A phenylalanine on a helix, with arginines on either side, is the most distinctive residue of this site on the target, an HPF/RaiA family ribosome-associated protein from Burkholderiales.

Target sequence: MQVHFESHDLHGAQLRDLVLQRLTFAMRRVALHVPTARVQLTDINGPRGGIDKRCTLELRTEGAGTLVISATAARWREAFEHALARASRALTRAWQRSRSHPKNNKRLPLPSSD

Starting minibinder, 73 residues: GAREFLERMDRMFDEFMERQARGWQEHERARAEGETEARLEEMERGIDREFEEFARRYIREMREFHERMRRLQ

The predicted pose of the binder on its target:
Amino acid sequence: MQVHFESHDLHGAQLRDLVLQRLTFAMRRVALHVPTARVQLTDINGPRGGIDKRCTLELRTEGAGTLVISATAARWREAFEHALARASRALTRAWQRSRSHPKNNKRLPLPSSD
Amino acid sequence: GAREFLERMDRMFDEFMERQARGWQEHERARAEGETEARLEEMERGIDREFEEFARRYIREMREFHERMRRLQ
């Protein structure tokens, strides 16, 4: 799995190694079906503070479908971990479902945004 | 045997990932309900500790398994 990390904020950029480590470990069992991941950290409200940090995970799955999960939080780390948790649950559920019907499943089903 | 070990490791990994996801979901819910920053940071530290402990154990057990299989050839 190749991981592309983007952050224009210095403090967000300091998370690069943690993000790569956590994402790579979390995707360990599905990596053959998710060859590419992109992580983007964005400041969405500028100088106001509060809940103004967004993490977007784009997981390209086999079969050309892309799972996009976003989360916002007051801290960069929280935004990432919330997005990762949502993505991990969605993929784990899809993976378990495909193992129950392996001969009919060519790609992971994408979860609803809710 | 080797198959039984790998099946157990898969179950442990899936259970770990579900616990992590549930922990962060609870963290997100707690923040939305107005929990204090101190309490939220405590929750985060617990989730982090579990991650680090499991990752070290999982990587170690898999490494030891592969070492055993290499020697048996």
């Amino acid at each position: 799995m190749q991981v592309h990390f983007e952050s224009h904020d210095l403090h967000g950029a300091q998370l690069r190694d943690l993000v790569l480590q956590r994402l790579t470990f979390a995707m360990r069992r599905v990596a053959l079906h998710v060859p590419t991941a992109r992580v983007q950290l964005t400041d969405i409200n500028g100088p106001r503070g509060g809940i103004d940090k967004r993490c977007t995970l784009e997981l390209r799955t086999e079969g050309a479908g892309t799972l996009v999960i976003s989360a916002t939080a007051a801290r960069w780390r929280e935004a990432f971990e919330h997005a990762l948790a949502r993505a991990s649950r969605a993929l784990t559920r899809a993976w378990q479902r495909s193992r129950s019907h392996p001969k009919n499943n060519k790609r992971l089903p994408l979860p609803s945004s809710d | 045997g080797a198959r039984e070990f790998l099946e157990r490791m898969d179950r442990m990994f899936d259970e770990f990932m579900e616990r992590q996801a549930r922990g962060w979901q609870e963290h997100e819910r707690a923040r939305a309900e107005g929990e204090t920053e101190a309490r939220l940071e405590e929750m985060e530290r617990g989730i982090d500790r579990e991650f680090e402990e499991f990752a070290r154990r999982y990587i170690r057990e898999m490494r030891e398994f592969h070492e055993r299989m290499r020697r048996l050839q």

All structures and outcomes here are computed predictions, and none has been checked by experiment.

Two binder helices form the starting interface. Together they surround target Phe25 with nonpolar side chains and pair acidic residues with target Arg22, Arg29, Arg77 and Arg89. The first helix also reaches target Glu78, Glu81 and His82. Each design makes substitutions in the current lead, the best binder so far, and is compared with it.

## Design 1

Met12→Glu with Ile47→Gln improves predicted binding, and this design becomes the current lead. Neither position, on the first and second helix respectively, touches the target steadily before or after. Binder Glu44 gains packing against target Arg77, but the contacts offer no clear explanation, and neither substitution can be credited alone.

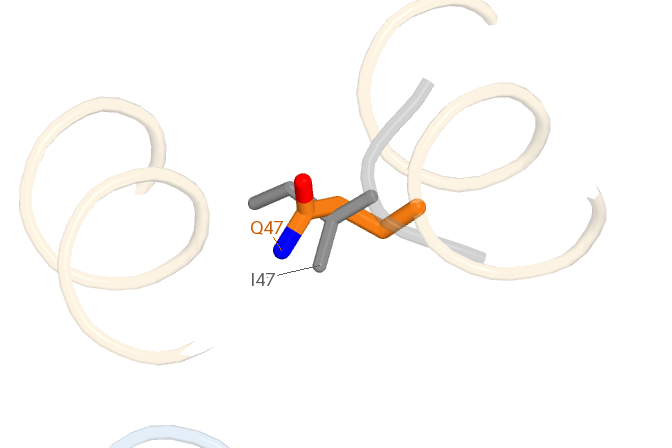
Ile47→Gln, with the old side chain gray and the new one orange; target residues, blue in close-ups, are too distant to appear here. The close-ups each come from a single predicted structure, whose polar contacts are dashed; the discussion ignores those that don't recur across predictions.

## Design 2

Phe13→Leu with Ile59→Tyr leaves predicted binding about unchanged, so the current lead stays. On the first helix, the smaller Leu13 keeps target Phe25 and Arg29 but loses target Ala26 and Arg28. On the second, Tyr59 keeps target Phe25 and adds Arg28. The effects may offset each other, or both may be small.

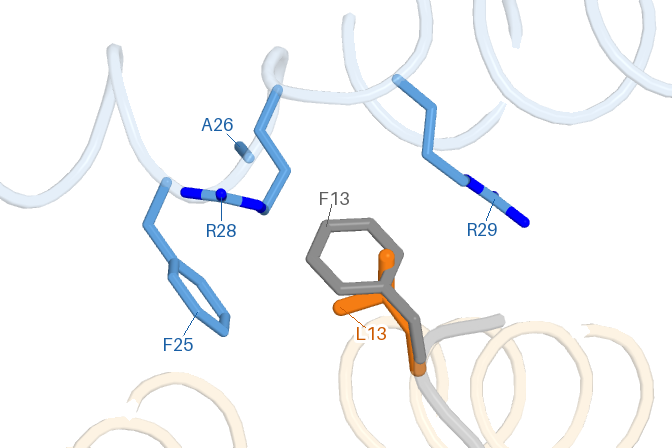
Phe13→Leu beside target Phe25, Ala26, Arg28 and Arg29.

## Design 3

Glu44→Ala is expected to hurt binding. This second-helix glutamate lies against target Arg77 and forms a salt bridge with it. Alanine has neither the reach nor the charge to do so, which probably explains the decline. Binder Tyr58 also loses contact with target Arg28.

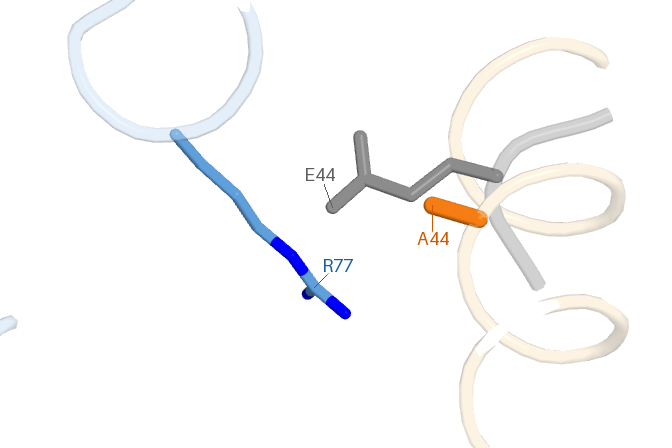
Glu44→Ala beside target Arg77.

## Design 4

Asp14→Ser with Phe54→Tyr comes out behind in the prediction. Serine gives up the first helix's salt bridge from position 14 to target Arg29, and binder Asp10 stops packing against that arginine. Tyr54, on the second helix, still meets target Phe25. The lost charge pair is the likelier cause, though this design does not separate the two.

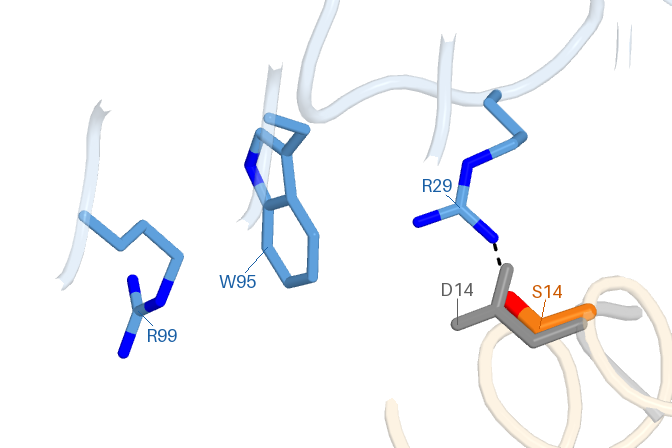
Asp14→Ser with target Arg29, Trp95 and Arg99.

## Design 5

With Glu37→Tyr and Ala55→Phe, both on the second helix, the design is predicted to bind worse. Position 37 loses its salt bridge to target Arg75, while binder Glu44 gains one there and stops packing against target Arg77. Phe55 touches target Phe25 as alanine did. Its ring may be too bulky there, but either substitution could be responsible.

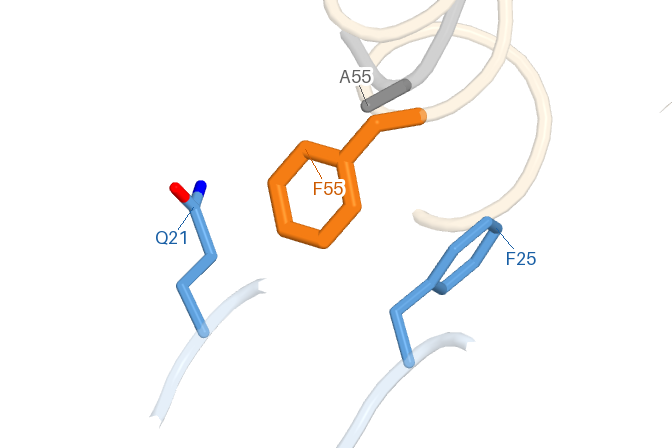
Ala55→Phe next to target Gln21 and Phe25.

## Design 6

Asp14→Leu reduces predicted binding. Leucine rests against target Thr92 but cannot replace the salt bridge to target Arg29. Made alone, this substitution suggests that the charge pair is worth more here than a nonpolar contact.

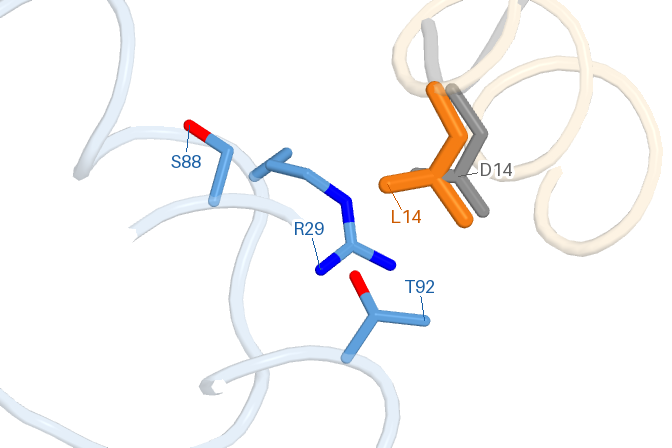
Asp14→Leu with target Arg29, Ser88 and Thr92, the old binder overlaid on the new pose.

## Design 7

Glu37→Met is predicted to boost binding and joins the current lead. The salt bridge to target Arg75 disappears, methionine finds no steady target partner, and binder Glu44 loses its packing against target Arg77. These contacts do not explain the gain, but they suggest that this particular salt bridge is dispensable.

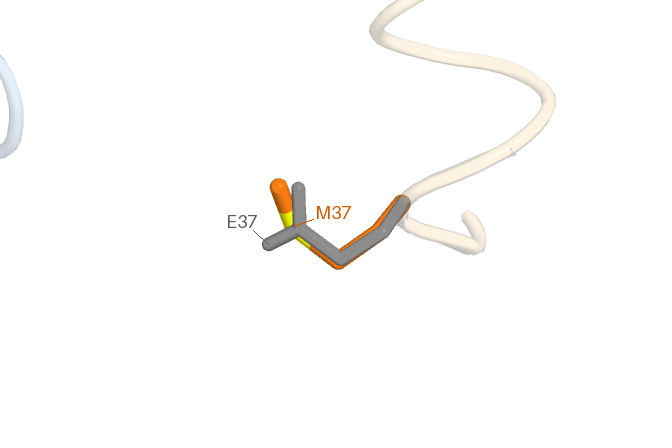
Glu37→Met, the old binder overlaid on the new pose, with no target residue near enough to draw.

## Design 8

Ala21→Trp with Trp24→Tyr greatly reduces predicted binding. In the current lead's first helix, Ala21 only grazes target Ala85 and Arg89, while Trp24 lies across target Arg77, Glu78 and Glu81. The variant cannot be placed reliably on the target. Crowding at position 21 and a smaller ring at 24 are both plausible causes.

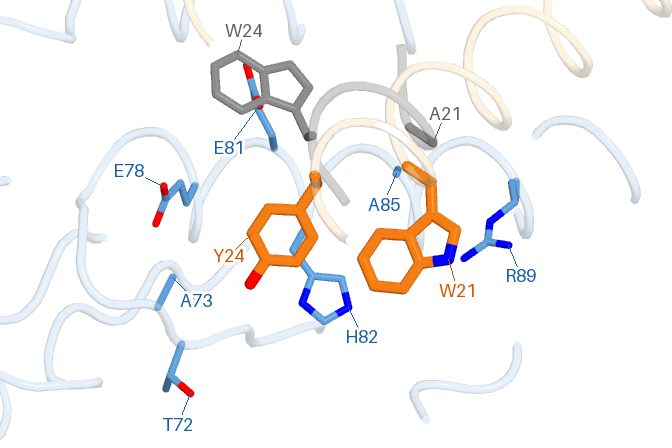
Ala21→Trp and Trp24→Tyr among target residues including Glu78, Glu81, His82, Ala85 and Arg89.

## Design 9

Trp24→Glu with Phe51→Tyr comes out far behind in the prediction, and its binding arrangement is uncertain. Glutamate replaces a broad ring with a negative charge near target Glu78 and Glu81, which may repel it. Tyrosine adds a hydroxyl where the second helix's Phe51 meets target Arg22 and Phe25. Either could contribute.

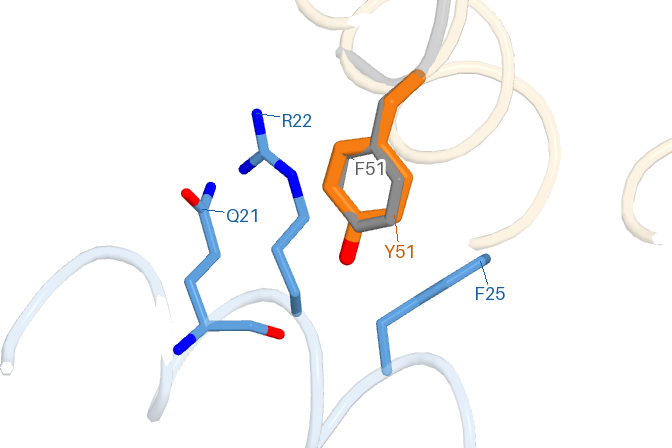
Phe51→Tyr with target Gln21, Arg22 and Phe25, the variant overlaid on the earlier pose.

## Design 10

Together, Phe13→Glu and Trp24→Glu are predicted to diminish binding sharply. Two aromatic contacts give way to acids, one at target Phe25, Ala26 and Arg29, the other at target Arg77, Glu78 and Glu81. No dependable model of the complex emerges, plausibly because packing is lost at both patches.

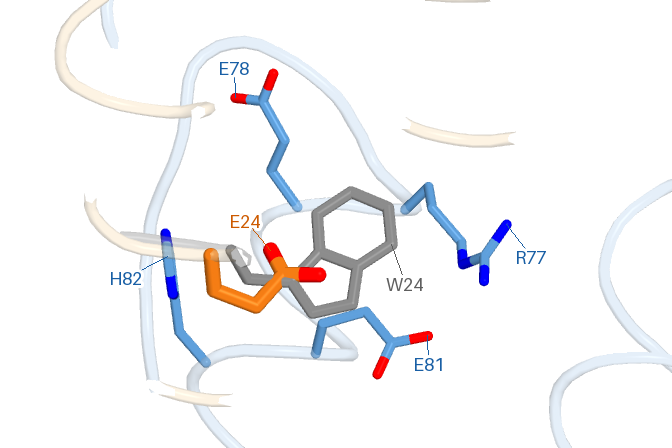
Trp24→Glu with target Arg77, Glu78, Glu81 and His82, the variant overlaid on the earlier pose.

## Design 11

Asp14→Glu with Ala55→Lys is expected to hurt binding badly. Despite keeping its charge, binder Glu14 trades the salt bridge to target Arg29 and a hydrogen bond to target Gln96 for contact with target Thr92, so length may matter too. Binder Lys55 still touches target Phe25, but binder Ile59 no longer does. A long, charged side chain may disturb that nonpolar cluster.

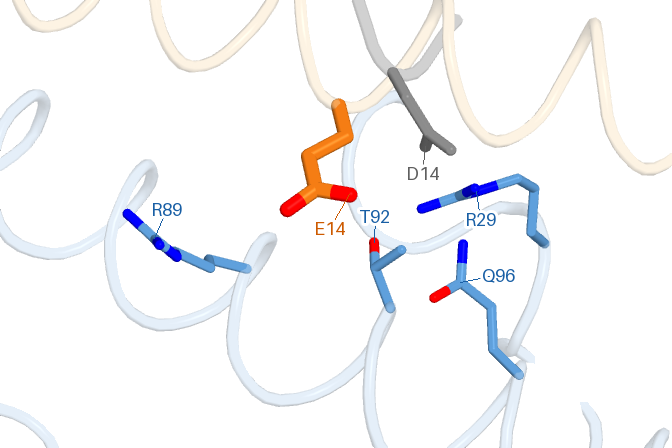
Asp14→Glu with target Arg29, Arg89, Thr92 and Gln96.

## Design 12

Gly1→Ser makes essentially no difference to predicted binding and is not kept. This position lies in a loop at the binder's N-terminus, where neither residue has lasting contact with the target.

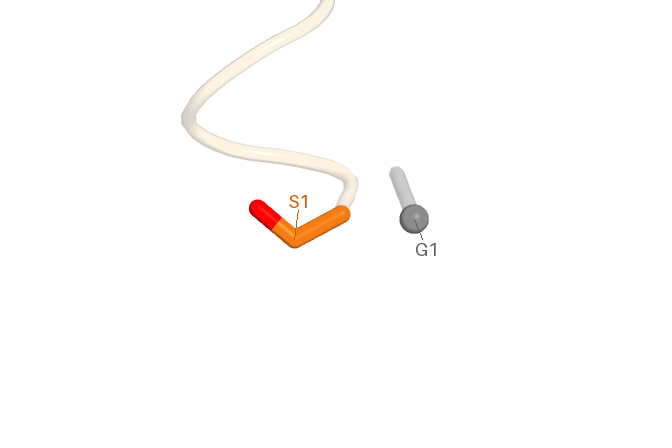
Gly1→Ser, with no target residue close enough to show.

## Design 13

With Ile59→Ala, predicted binding is reduced. Isoleucine reaches target Phe25 and Arg28, whereas alanine holds neither. Binder Asp10 also loses its salt bridges to target Arg29 and Arg99. Since tyrosine is tolerated in design 2, position 59 seems to need sufficient reach more than one exact shape.

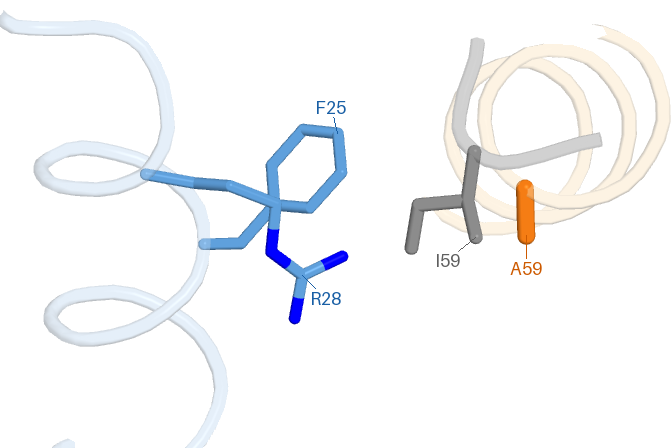
Ile59→Ala facing target Phe25 and Arg28.

## Design 14

The design carrying Asp10→Glu and Trp24→Arg is predicted to bind far worse, and its position on the target is unresolved. Lengthening binder Asp10 may upset its salt bridges from the first helix to target Arg29 and Arg99. Binder Arg24 could complement the target's glutamates, but it lacks the broad ring and would sit near target Arg77. The two effects cannot be separated.

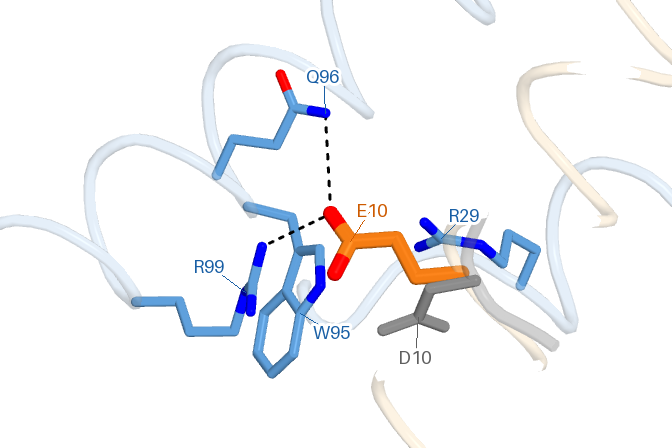
Asp10→Glu with target Arg29, Trp95, Gln96 and Arg99.

## Design 15

Glu28→Ser comes out ahead in the prediction and is carried into the current lead. On the first helix, glutamate lies against target His82 and hydrogen-bonds to it. Serine keeps a hydrogen bond to that histidine and adds one to target Glu78. The new bond, and one less negative charge beside an acidic patch, may both help.

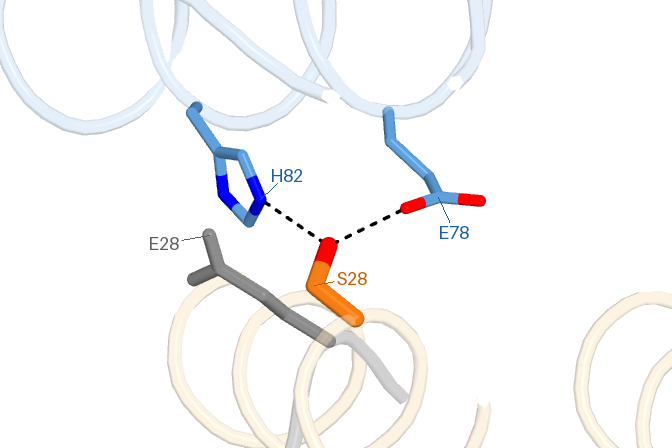
Glu28→Ser beside target Glu78 and His82.

## Design 16

Phe51→Asp is predicted to diminish binding severely, leaving no trustworthy placement of the binder. The phenylalanine covers target Gln21, Arg22 and Phe25. A short, charged aspartate probably cannot replace that nonpolar surface, even with an arginine nearby.

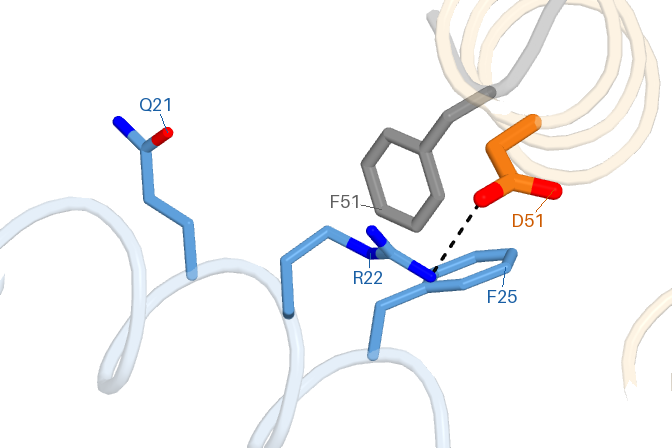
Phe51→Asp with target Gln21, Arg22 and Phe25.

## Design 17

Met17→Tyr leaves predicted binding about level, and the current lead stands. Methionine, on the first helix, touches target Ala26. Tyrosine also reaches target Phe25 and Ser88 and hydrogen-bonds to the backbone of target Ala26. Binder Asp10 and Asp14 gain contacts with target Trp95 and Thr92, respectively. Why these additions bring no advantage is unclear.

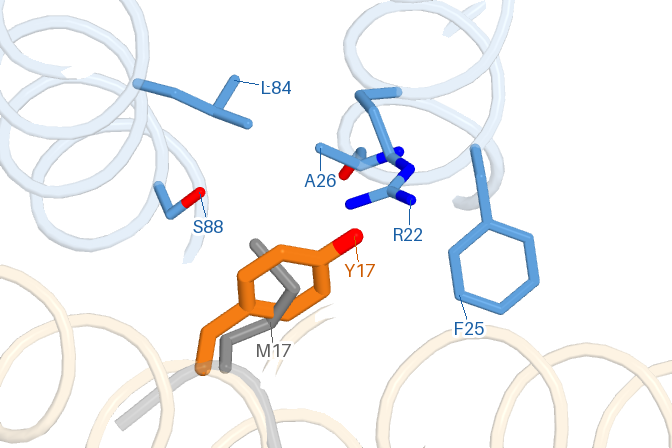
Met17→Tyr among target Arg22, Phe25, Ala26, Leu84 and Ser88.

## What the predictions favor

Design 15 is the best overall and is predicted to bind far better than the start. It carries Met12→Glu, Glu28→Ser, Glu37→Met and Ile47→Gln, and its interface is modelled with confidence.

Final sequence: GAREFLERMDREFDEFMERQARGWQEHSRARAEGETMARLEEMERGQDREFEEFARRYIREMREFHERMRRLQ

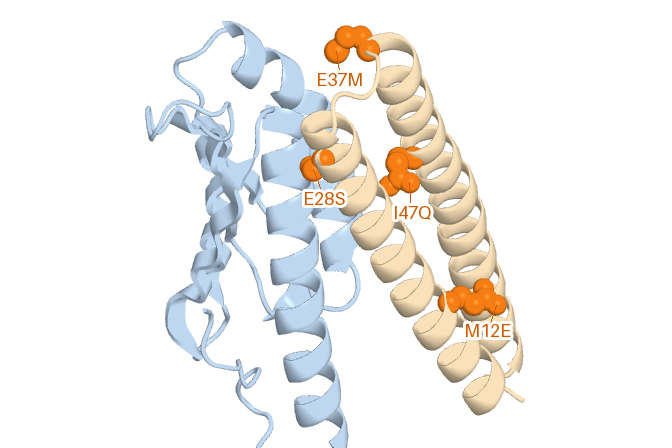
The whole final complex, with the target pale blue, the binder pale orange and side chains that differ from the start as orange spheres.

The predictions favor a nonpolar enclosure for target Phe25, built from binder Phe13, Phe16, Phe51, Phe54, Ala55, Tyr58 and Ile59. The clearest preferences are for a nonpolar ring over an acid at 51 and for a large side chain at 59. Keeping 55 small and retaining binder Trp24 against target Arg77, Glu78 and Glu81 also look favorable, though both inferences rest on paired substitutions.

Around this core, the predictions favor binder Asp14 facing target Arg29 and binder Glu44 facing target Arg77. Binder Asp10, Glu18 and Asp48 supply further salt bridges. Acids are not preferred everywhere: a small, neutral hydrogen-bonding residue does better at binder position 28, as does methionine at 37. The changes to avoid, by these predictions, are putting charge in place of the aromatic contacts, trimming the packing around target Phe25, and giving up the salt bridges from binder positions 14 and 44.